# A minibinder against a heme NO-binding protein

The target, a heme NO-binding protein from Verrucomicrobiota: MYGLVNKAVQGLVIENYGEETWDKIRERANVDVEMFISNESYKDSLTYDLLVAASEIVNQPASELLRLLGHYWITEIAVQHYGAMMDAGGNSFVEFMRNLPNFHGRVAMIFPNLKPPTFTILKEEKNSLHLVYESARNGLEMFVVGLLEGLAKRHGIKIKIDQSEFKSTQPVEGVNQTLFLVSWDSIS

The starting binder, 88 residues long: NESFEEAVEYLRKKARELFKDLIDIGENGFSEEKWEKKIREYKEAIEEFAEENEDDEKVVDKADSFLLVADEFKDPKNFFSMLPFAEA

Computed backbone of the complex, before any changes:
Amino acid sequence: MYGLVNKAVQGLVIENYGEETWDKIRERANVDVEMFISNESYKDSLTYDLLVAASEIVNQPASELLRLLGHYWITEIAVQHYGAMMDAGGNSFVEFMRNLPNFHGRVAMIFPNLKPPTFTILKEEKNSLHLVYESARNGLEMFVVGLLEGLAKRHGIKIKIDQSEFKSTQPVEGVNQTLFLVSWDSIS
Amino acid sequence: NESFEEAVEYLRKKARELFKDLIDIGENGFSEEKWEKKIREYKEAIEEFAEENEDDEKVVDKADSFLLVADEFKDPKNFFSMLPFAEA
Repeated sequence: MYGLVNKAVQGLVIENYGEETWDKIRERANVDVEMFISNESYKDSLTYDLLVAASEIVNQPASELLRLLGHYWITEIAVQHYGAMMDAGGNSFVEFMRNLPNFHGRVAMIFPNLKPPTFTILKEEKNSLHLVYESARNGLEMFVVGLLEGLAKRHGIKIKIDQSEFKSTQPVEGVNQTLFLVSWDSIS
Repeated sequence: NESFEEAVEYLRKKARELFKDLIDIGENGFSEEKWEKKIREYKEAIEEFAEENEDDEKVVDKADSFLLVADEFKDPKNFFSMLPFAEA
């Protein structure tokens, strides 16, 4: 993962629990890196070790920390670190999700050995999306939930997300598949 | 062939440099002018490469596909909102 992900974990921990707790988490995770470089690549195990250590020290499920991380990224990091207002007047939530495969397609062109996740809209209804999440990375479903919730909030809607196992006719070994049933109230 | 593979590697290198530079701009004094300048420099490099290889249709077609990278990354708000989905 890029260092900006690890910086996001650090920022989430410091803001909610303080720097002393971050120091304990870093020590427990055996992470010797004191300053993450945002555009440098780090091993995925470093990020997972931080999340496991954080979960143990702050007495919260790692899934809940991942959900908070997703919210933190969309709502706090984008506003604080990039100086641009994350404008809800641009694409709608649905238009954002429709364009996401194009972004991932460009990332895959740049990094041919990287297997980026895929987000496929199976069904689009007036107030719902059936979204398939596929990733080679394990256990990030709740991070995606947090990202979706934060993104939807930025676009002025409150979503409900129900997870289920995706039953593919062509399952791919080493790739996790999750169905997100995303819905929201009709606001005419 | 080896000439086409070399062209693809050049194009990927330029796109990777852009991707890393855009992340750095976001952290180190973001401005729309810096963002637009990096996008423009990338586009100019790809277009120049296509001109240098104008007789090779496969290379030109590949260079054209790499110009789509610039279009996708042109809006910093979209870039930073979609980036964490690429890490998931």

The binder's fourth helix lay in a largely hydrophobic pocket lined by target W73, F96, L100, F119 and L147. Its first and third helices met the target stretch from F103 to P112, and the first also reached target K7, S38 and N39. All structures and outcomes here were computed, and none was confirmed by experiment.

Each variant was made from, and compared with, the best design so far, called the parent.

## The pocket and its rim

K20->M with E87->Q was predicted to be harmless but no help, and was not kept. Methionine preserved lysine's contacts with target N39. Glutamine gave up the salt bridge to target R137 but hydrogen-bonded to the backbone of target Y2, perhaps an even trade.

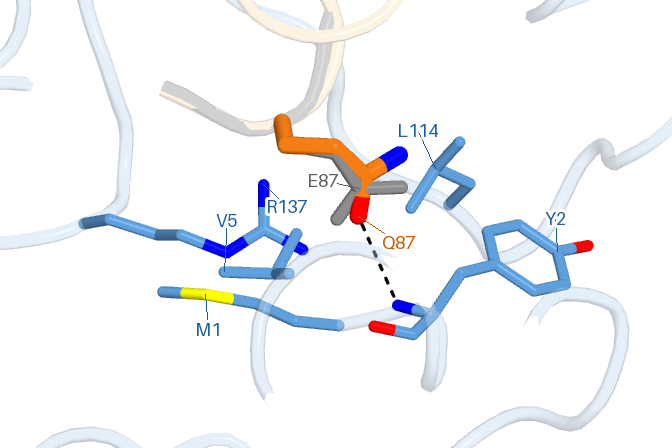
E87->Q, with the old side chain in gray, the new one in orange, and target M1, Y2, V5 and R137 in blue. These views use one predicted model apiece and draw its polar contacts as dashes; the discussion ignores those that don't recur across predictions.

F80->D with E87->R sent computed binding sharply down. In the parent, the backbone of F80 had hydrogen-bonded to target W73, and E87 had paired with target R137. The variant could not be placed reliably, so there were no new contacts to explain the loss.

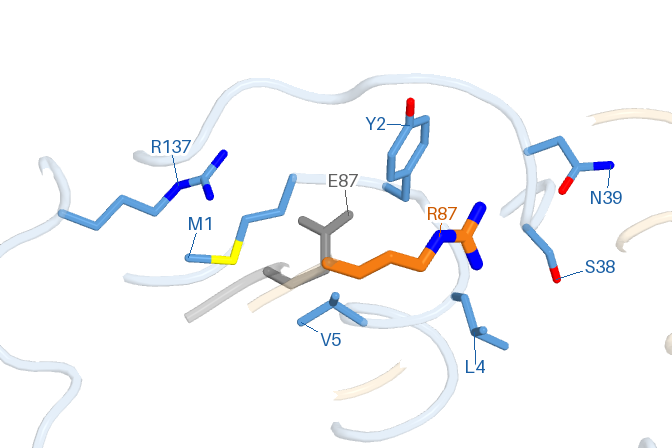
E87->R, shown with target M1, Y2, V5 and R137.

The combination of F30->A, S65->V and L68->F was predicted to be harmful. Alanine lost the ring's packing against target Y82, and the new F68 only grazed target R106, where leucine had rested. Valine sat more closely against target M109, apparently too little to compensate.

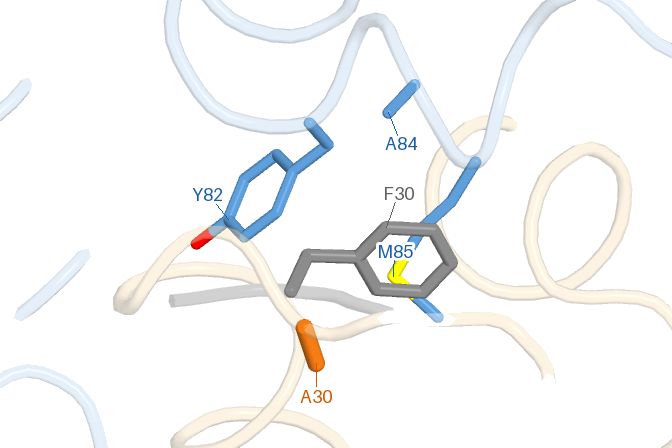
F30->A beside target Y82, A84 and M85.

Computed binding also went down with E72->D and A88->G. Aspartate formed a salt bridge with target R106 but left N102. Glycine lost alanine's packing on target Y133 and F143 and its backbone hydrogen bonds to Y133 and S135. The whole binder shifted, possibly because a more flexible terminus anchored it less well.

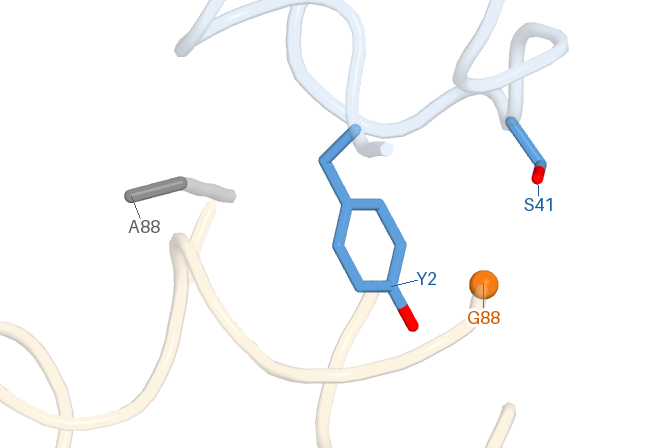
A88->G near target Y2 and S41, with the old binder laid onto the new pose.

F73->L with F85->L was predicted to be very harmful. Binder F73 had covered target F103, R106 and I110, whereas leucine scarcely reached F103. In the pocket, binder L85 kept most of the ring's partners but lost target L148. The smaller side chains probably left space unfilled at one or both sites.

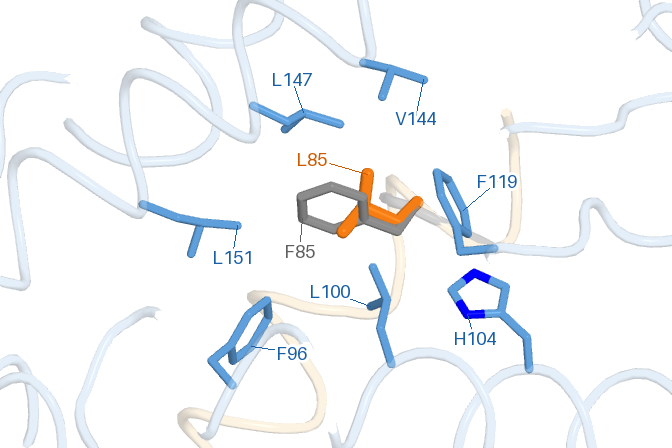
F85->L among target F96, L100, F119 and L147.

With R16->W, F73->Y and K77->W, computed binding dropped steeply. Binder position 16 lost its hydrogen bond to the backbone of target I110, and position 73 lost target R106. The tryptophan at 77 exchanged a salt bridge to target D87 for broad packing that included target F96, L151 and R154. That added surface did not appear to repay the losses.

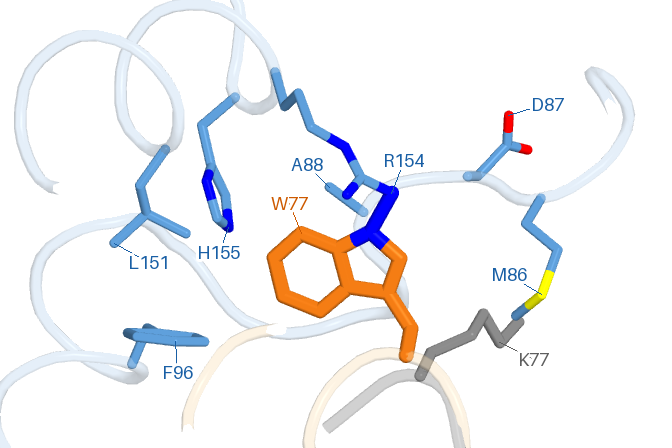
K77->W with target M86, D87, F96, L151 and R154.

K20->F, M82->S and A86->L together were predicted to be helpful, and this variant became the parent. Binder F20 lost a backbone hydrogen bond to target N39 but spread across Y2, N39 and F111. Leucine likewise traded a backbone hydrogen bond to target H104 for packing on H104, V107 and L114. Serine kept only target F103 of methionine's partners. The new hydrophobic contacts plausibly drove the gain, though no change was tested alone.

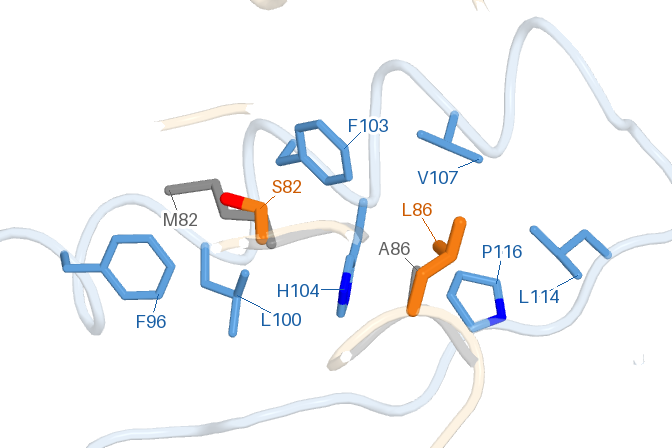
M82->S and A86->L with target F96, F103, H104, V107 and L114.

Computed binding held level with E72->V, S81->L and A88->V, so the parent stayed. Binder position 72 lost target N102, while position 81 swapped its hydrogen bond to target R154 for packing on I74 and L151. The terminal valine kept alanine's backbone hydrogen bonds and added target F119 and V144. Gains and losses may have cancelled.

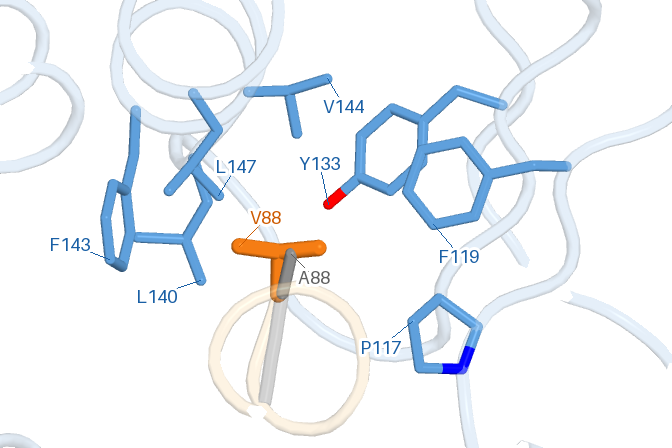
A88->V among target F119, Y133, F143 and V144.

## The first helix and the pocket's edges

R12->F with L83->E drove computed binding far down. Arginine had hydrogen-bonded to the backbone of target M109 and leaned on P112; phenylalanine, whose side chain cannot donate such a bond, only brushed them. Leucine had made little contact, but glutamate now lay against target W73, probably a poor setting for a charge.

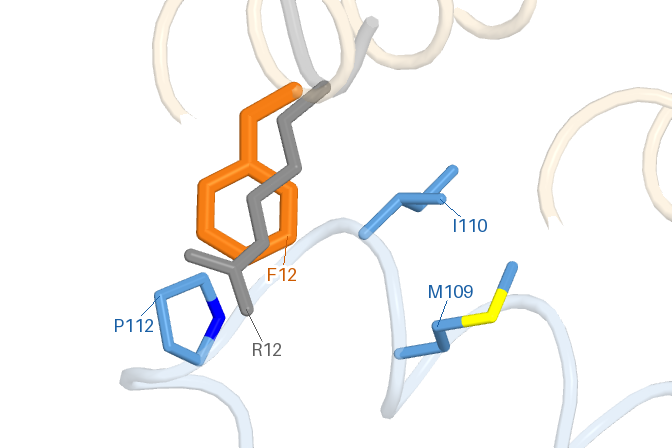
R12->F beside target M109, I110 and P112.

The pair E27->Q and S81->D was predicted to make little difference and was not carried forward. Glutamine kept the hydrogen bond to target S38 but lost the salt bridge to K7. Aspartate turned serine's hydrogen bond with target R154 into a salt bridge, although binder K77 now sat close to that same positive charge. The electrostatic effects may have balanced.

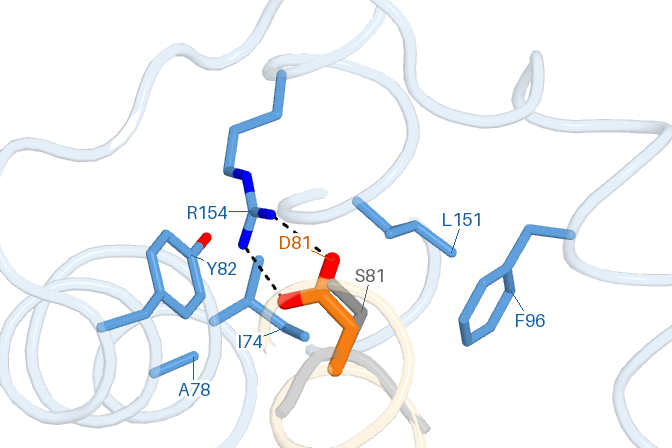
S81->D with target F96, L151 and R154.

With A15->G and R16->Q, computed binding went up, and both changes entered the parent. Glutamine kept arginine's hydrogen bond to the backbone of target I110 and its packing on I110 and F111, so those contacts did not need a charge. Glycine largely withdrew from target I110, while binder F19 and F66 gained contact with it. Trimming side chains may have let those rings settle closer.

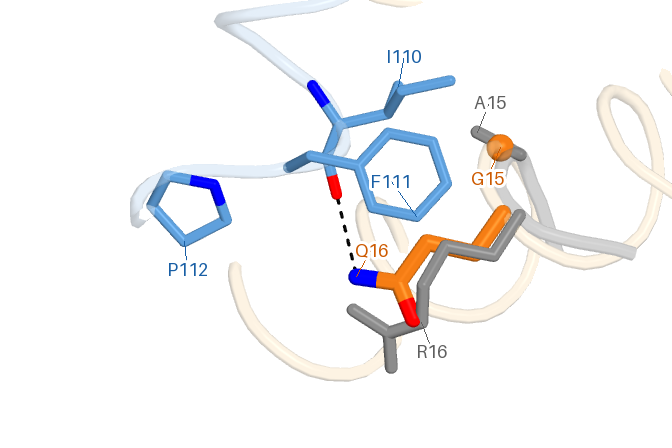
R16->Q and A15->G beside target I110, F111 and P112.

## The fourth helix and its flanks

E72->Q, F80->N and A88->L were predicted to be strongly harmful as a set. Asparagine left the ring's partners, target H81 and Y82, for M85. Glutamine hydrogen-bonded to the backbone of target N102, and leucine added packing at the terminus. The binder moved, however, and its F19 and F20 lost contacts, which may have outweighed the local gains.

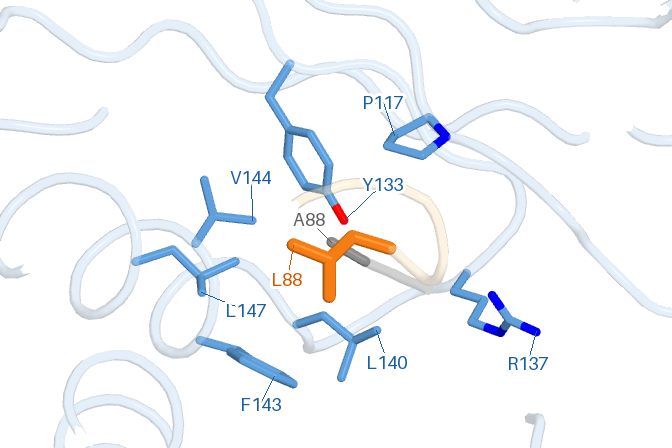
A88->L among target P117, Y133, F143, V144 and L147.

Computed binding fell with F79->V, F80->P and L83->E. Valine still met target F103, but proline lost target H81 while touching Y82 and M86. Glutamate pressed against target L4, which leucine had only skimmed. A proline within a helix and a carboxylate against hydrocarbon were both plausible costs.

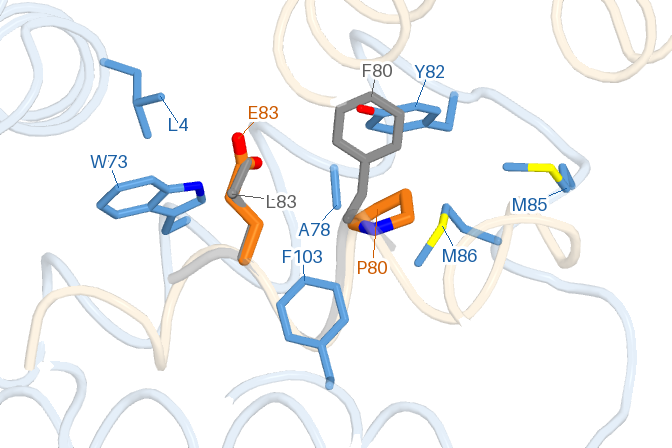
F80->P and L83->E with target L4, W73, Y82 and M86.

The variant carrying E27->P, L68->M and E72->D was predicted to be harmful too. Proline removed the salt bridge to target K7 and the hydrogen bond to S38, and may have strained the binder's first helix. Methionine lay on target R106 as leucine had. Aspartate again paired with target R106, this time losing both N102 and F103.

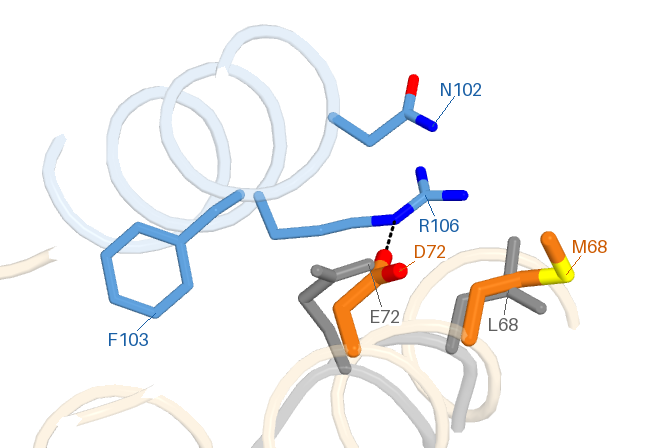
E72->D and L68->M beside target N102, F103 and R106.

F19->L with L83->K lowered computed binding greatly. Leucine retained the ring's partners, target I110 and F111, and lysine made only glancing contacts, like the leucine before it. The contacts did not explain so large a loss, though a charge near target L4, W73 and F103 may have been costly to strip of water.

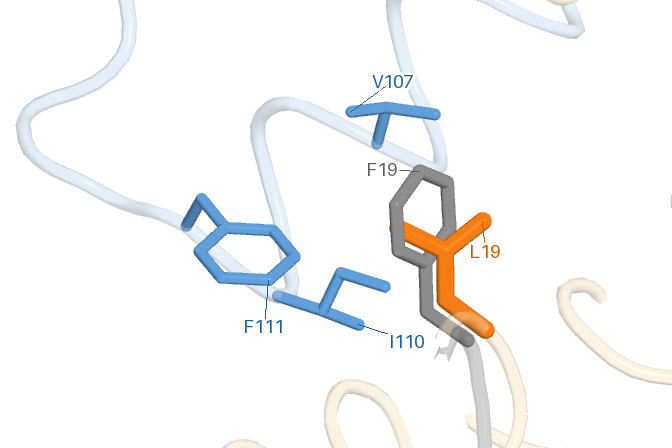
F19->L beside target V107, I110 and F111.

## The pocket around the binder's tail

F20->S, V69->W and F85->V brought a large fall in computed binding. Serine hydrogen-bonded to target N39 but abandoned Y2 and F111. Tryptophan extended from target I110 onto R106 and M109, while neighbouring binder L68 and E72 lost contacts, suggesting crowding. Valine at 85 reached only target L100 and F119, giving up F96, L147, L148 and L151.

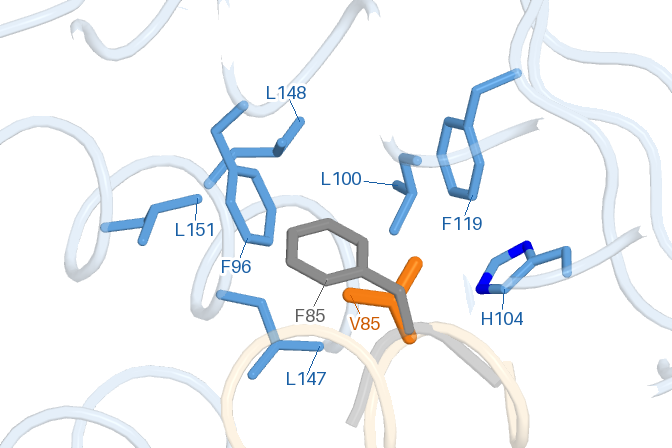
F85->V among target F96, L100, F119, L147, L148 and L151.

E32->K with E87->F was predicted to be helpful and gave a new parent. Phenylalanine surrendered glutamate's polar bonds, including the salt bridge to target R137, and nestled against target Y2, L4, V5 and W73. Binder position 32 made no lasting contact before or after, so this hydrophobic fit was the likelier cause, although it was not isolated.

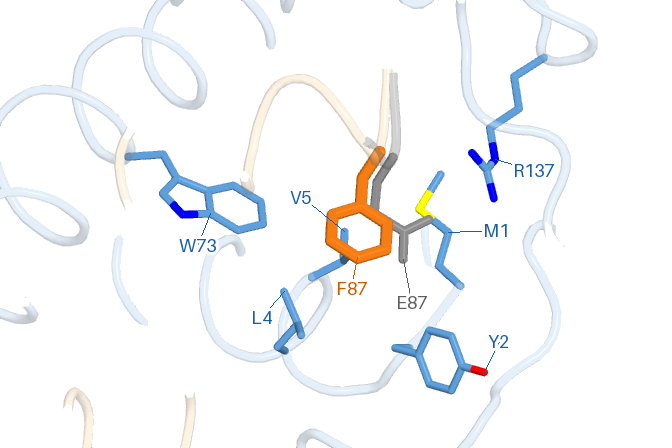
E87->F with target Y2, L4, V5, W73 and R137.

P84->A with A88->P took computed binding down. Alanine at 84 stayed on target W73 but lost L147. The terminal proline picked up target V144 and L147 but lost the backbone hydrogen bond to Y133. Either loss could have contributed.

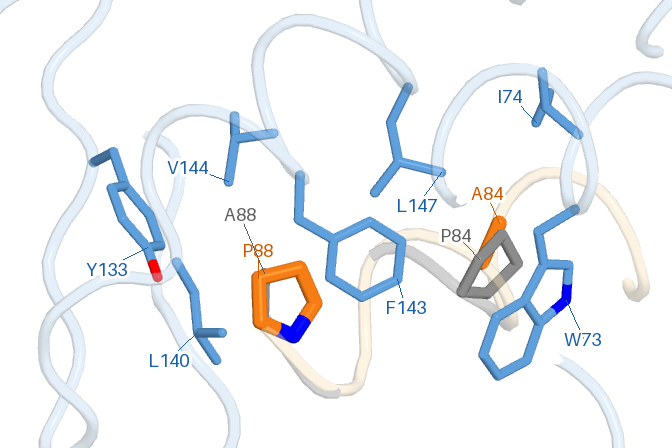
A88->P and P84->A with target W73, Y133, F143 and L147.

## The whole interface

The best design carried A15->G, R16->Q, K20->F, E32->K, M82->S, A86->L and E87->F. Its computed binding was far above that of the start, and its interface was predicted with confidence.

Its sequence: NESFEEAVEYLRKKGQELFFDLIDIGENGFSKEKWEKKIREYKEAIEEFAEENEDDEKVVDKADSFLLVADEFKDPKNFFSSLPFLFA

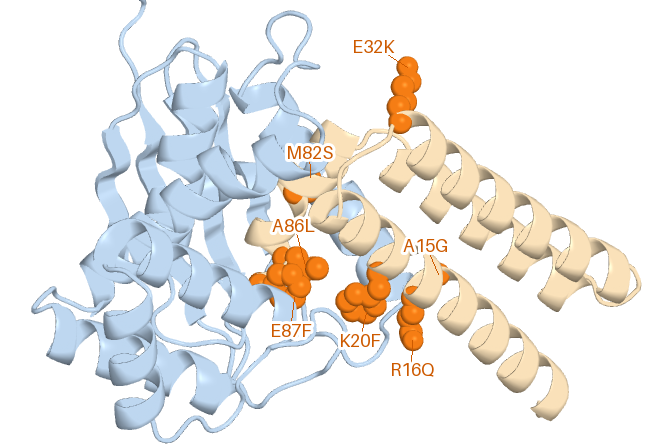
The final complex, with the target pale blue, the binder pale orange and the side chains that differ from the start as orange spheres.

Because changes always came in groups, the preferences at single positions remain inferences. The predictions favored a binder tail that filled the pocket with hydrophobic side chains: P84 against target W73 and L147, F85 among target F96, F119 and the surrounding leucines, L86 by target V107, and F87 by target Y2 and W73. At binder position 88, alanine or valine fitted, with backbone hydrogen bonds to target Y133 and S135.

Outside the pocket, they favored aromatic rings at binder positions 19, 20, 30, 73 and 80, hydrogen-bond donors at 12 and 16 for the backbone of target M109 and I110, and glutamate or glutamine at 27 for target S38. They weighed against variants that shrank binder F85, replaced F80, put either charge at 83, shortened E72 to aspartate, or ended in glycine, leucine or proline. Added bulk and new salt bridges did not reliably raise predicted binding; the gains came where hydrophobic packing grew around an intact F85.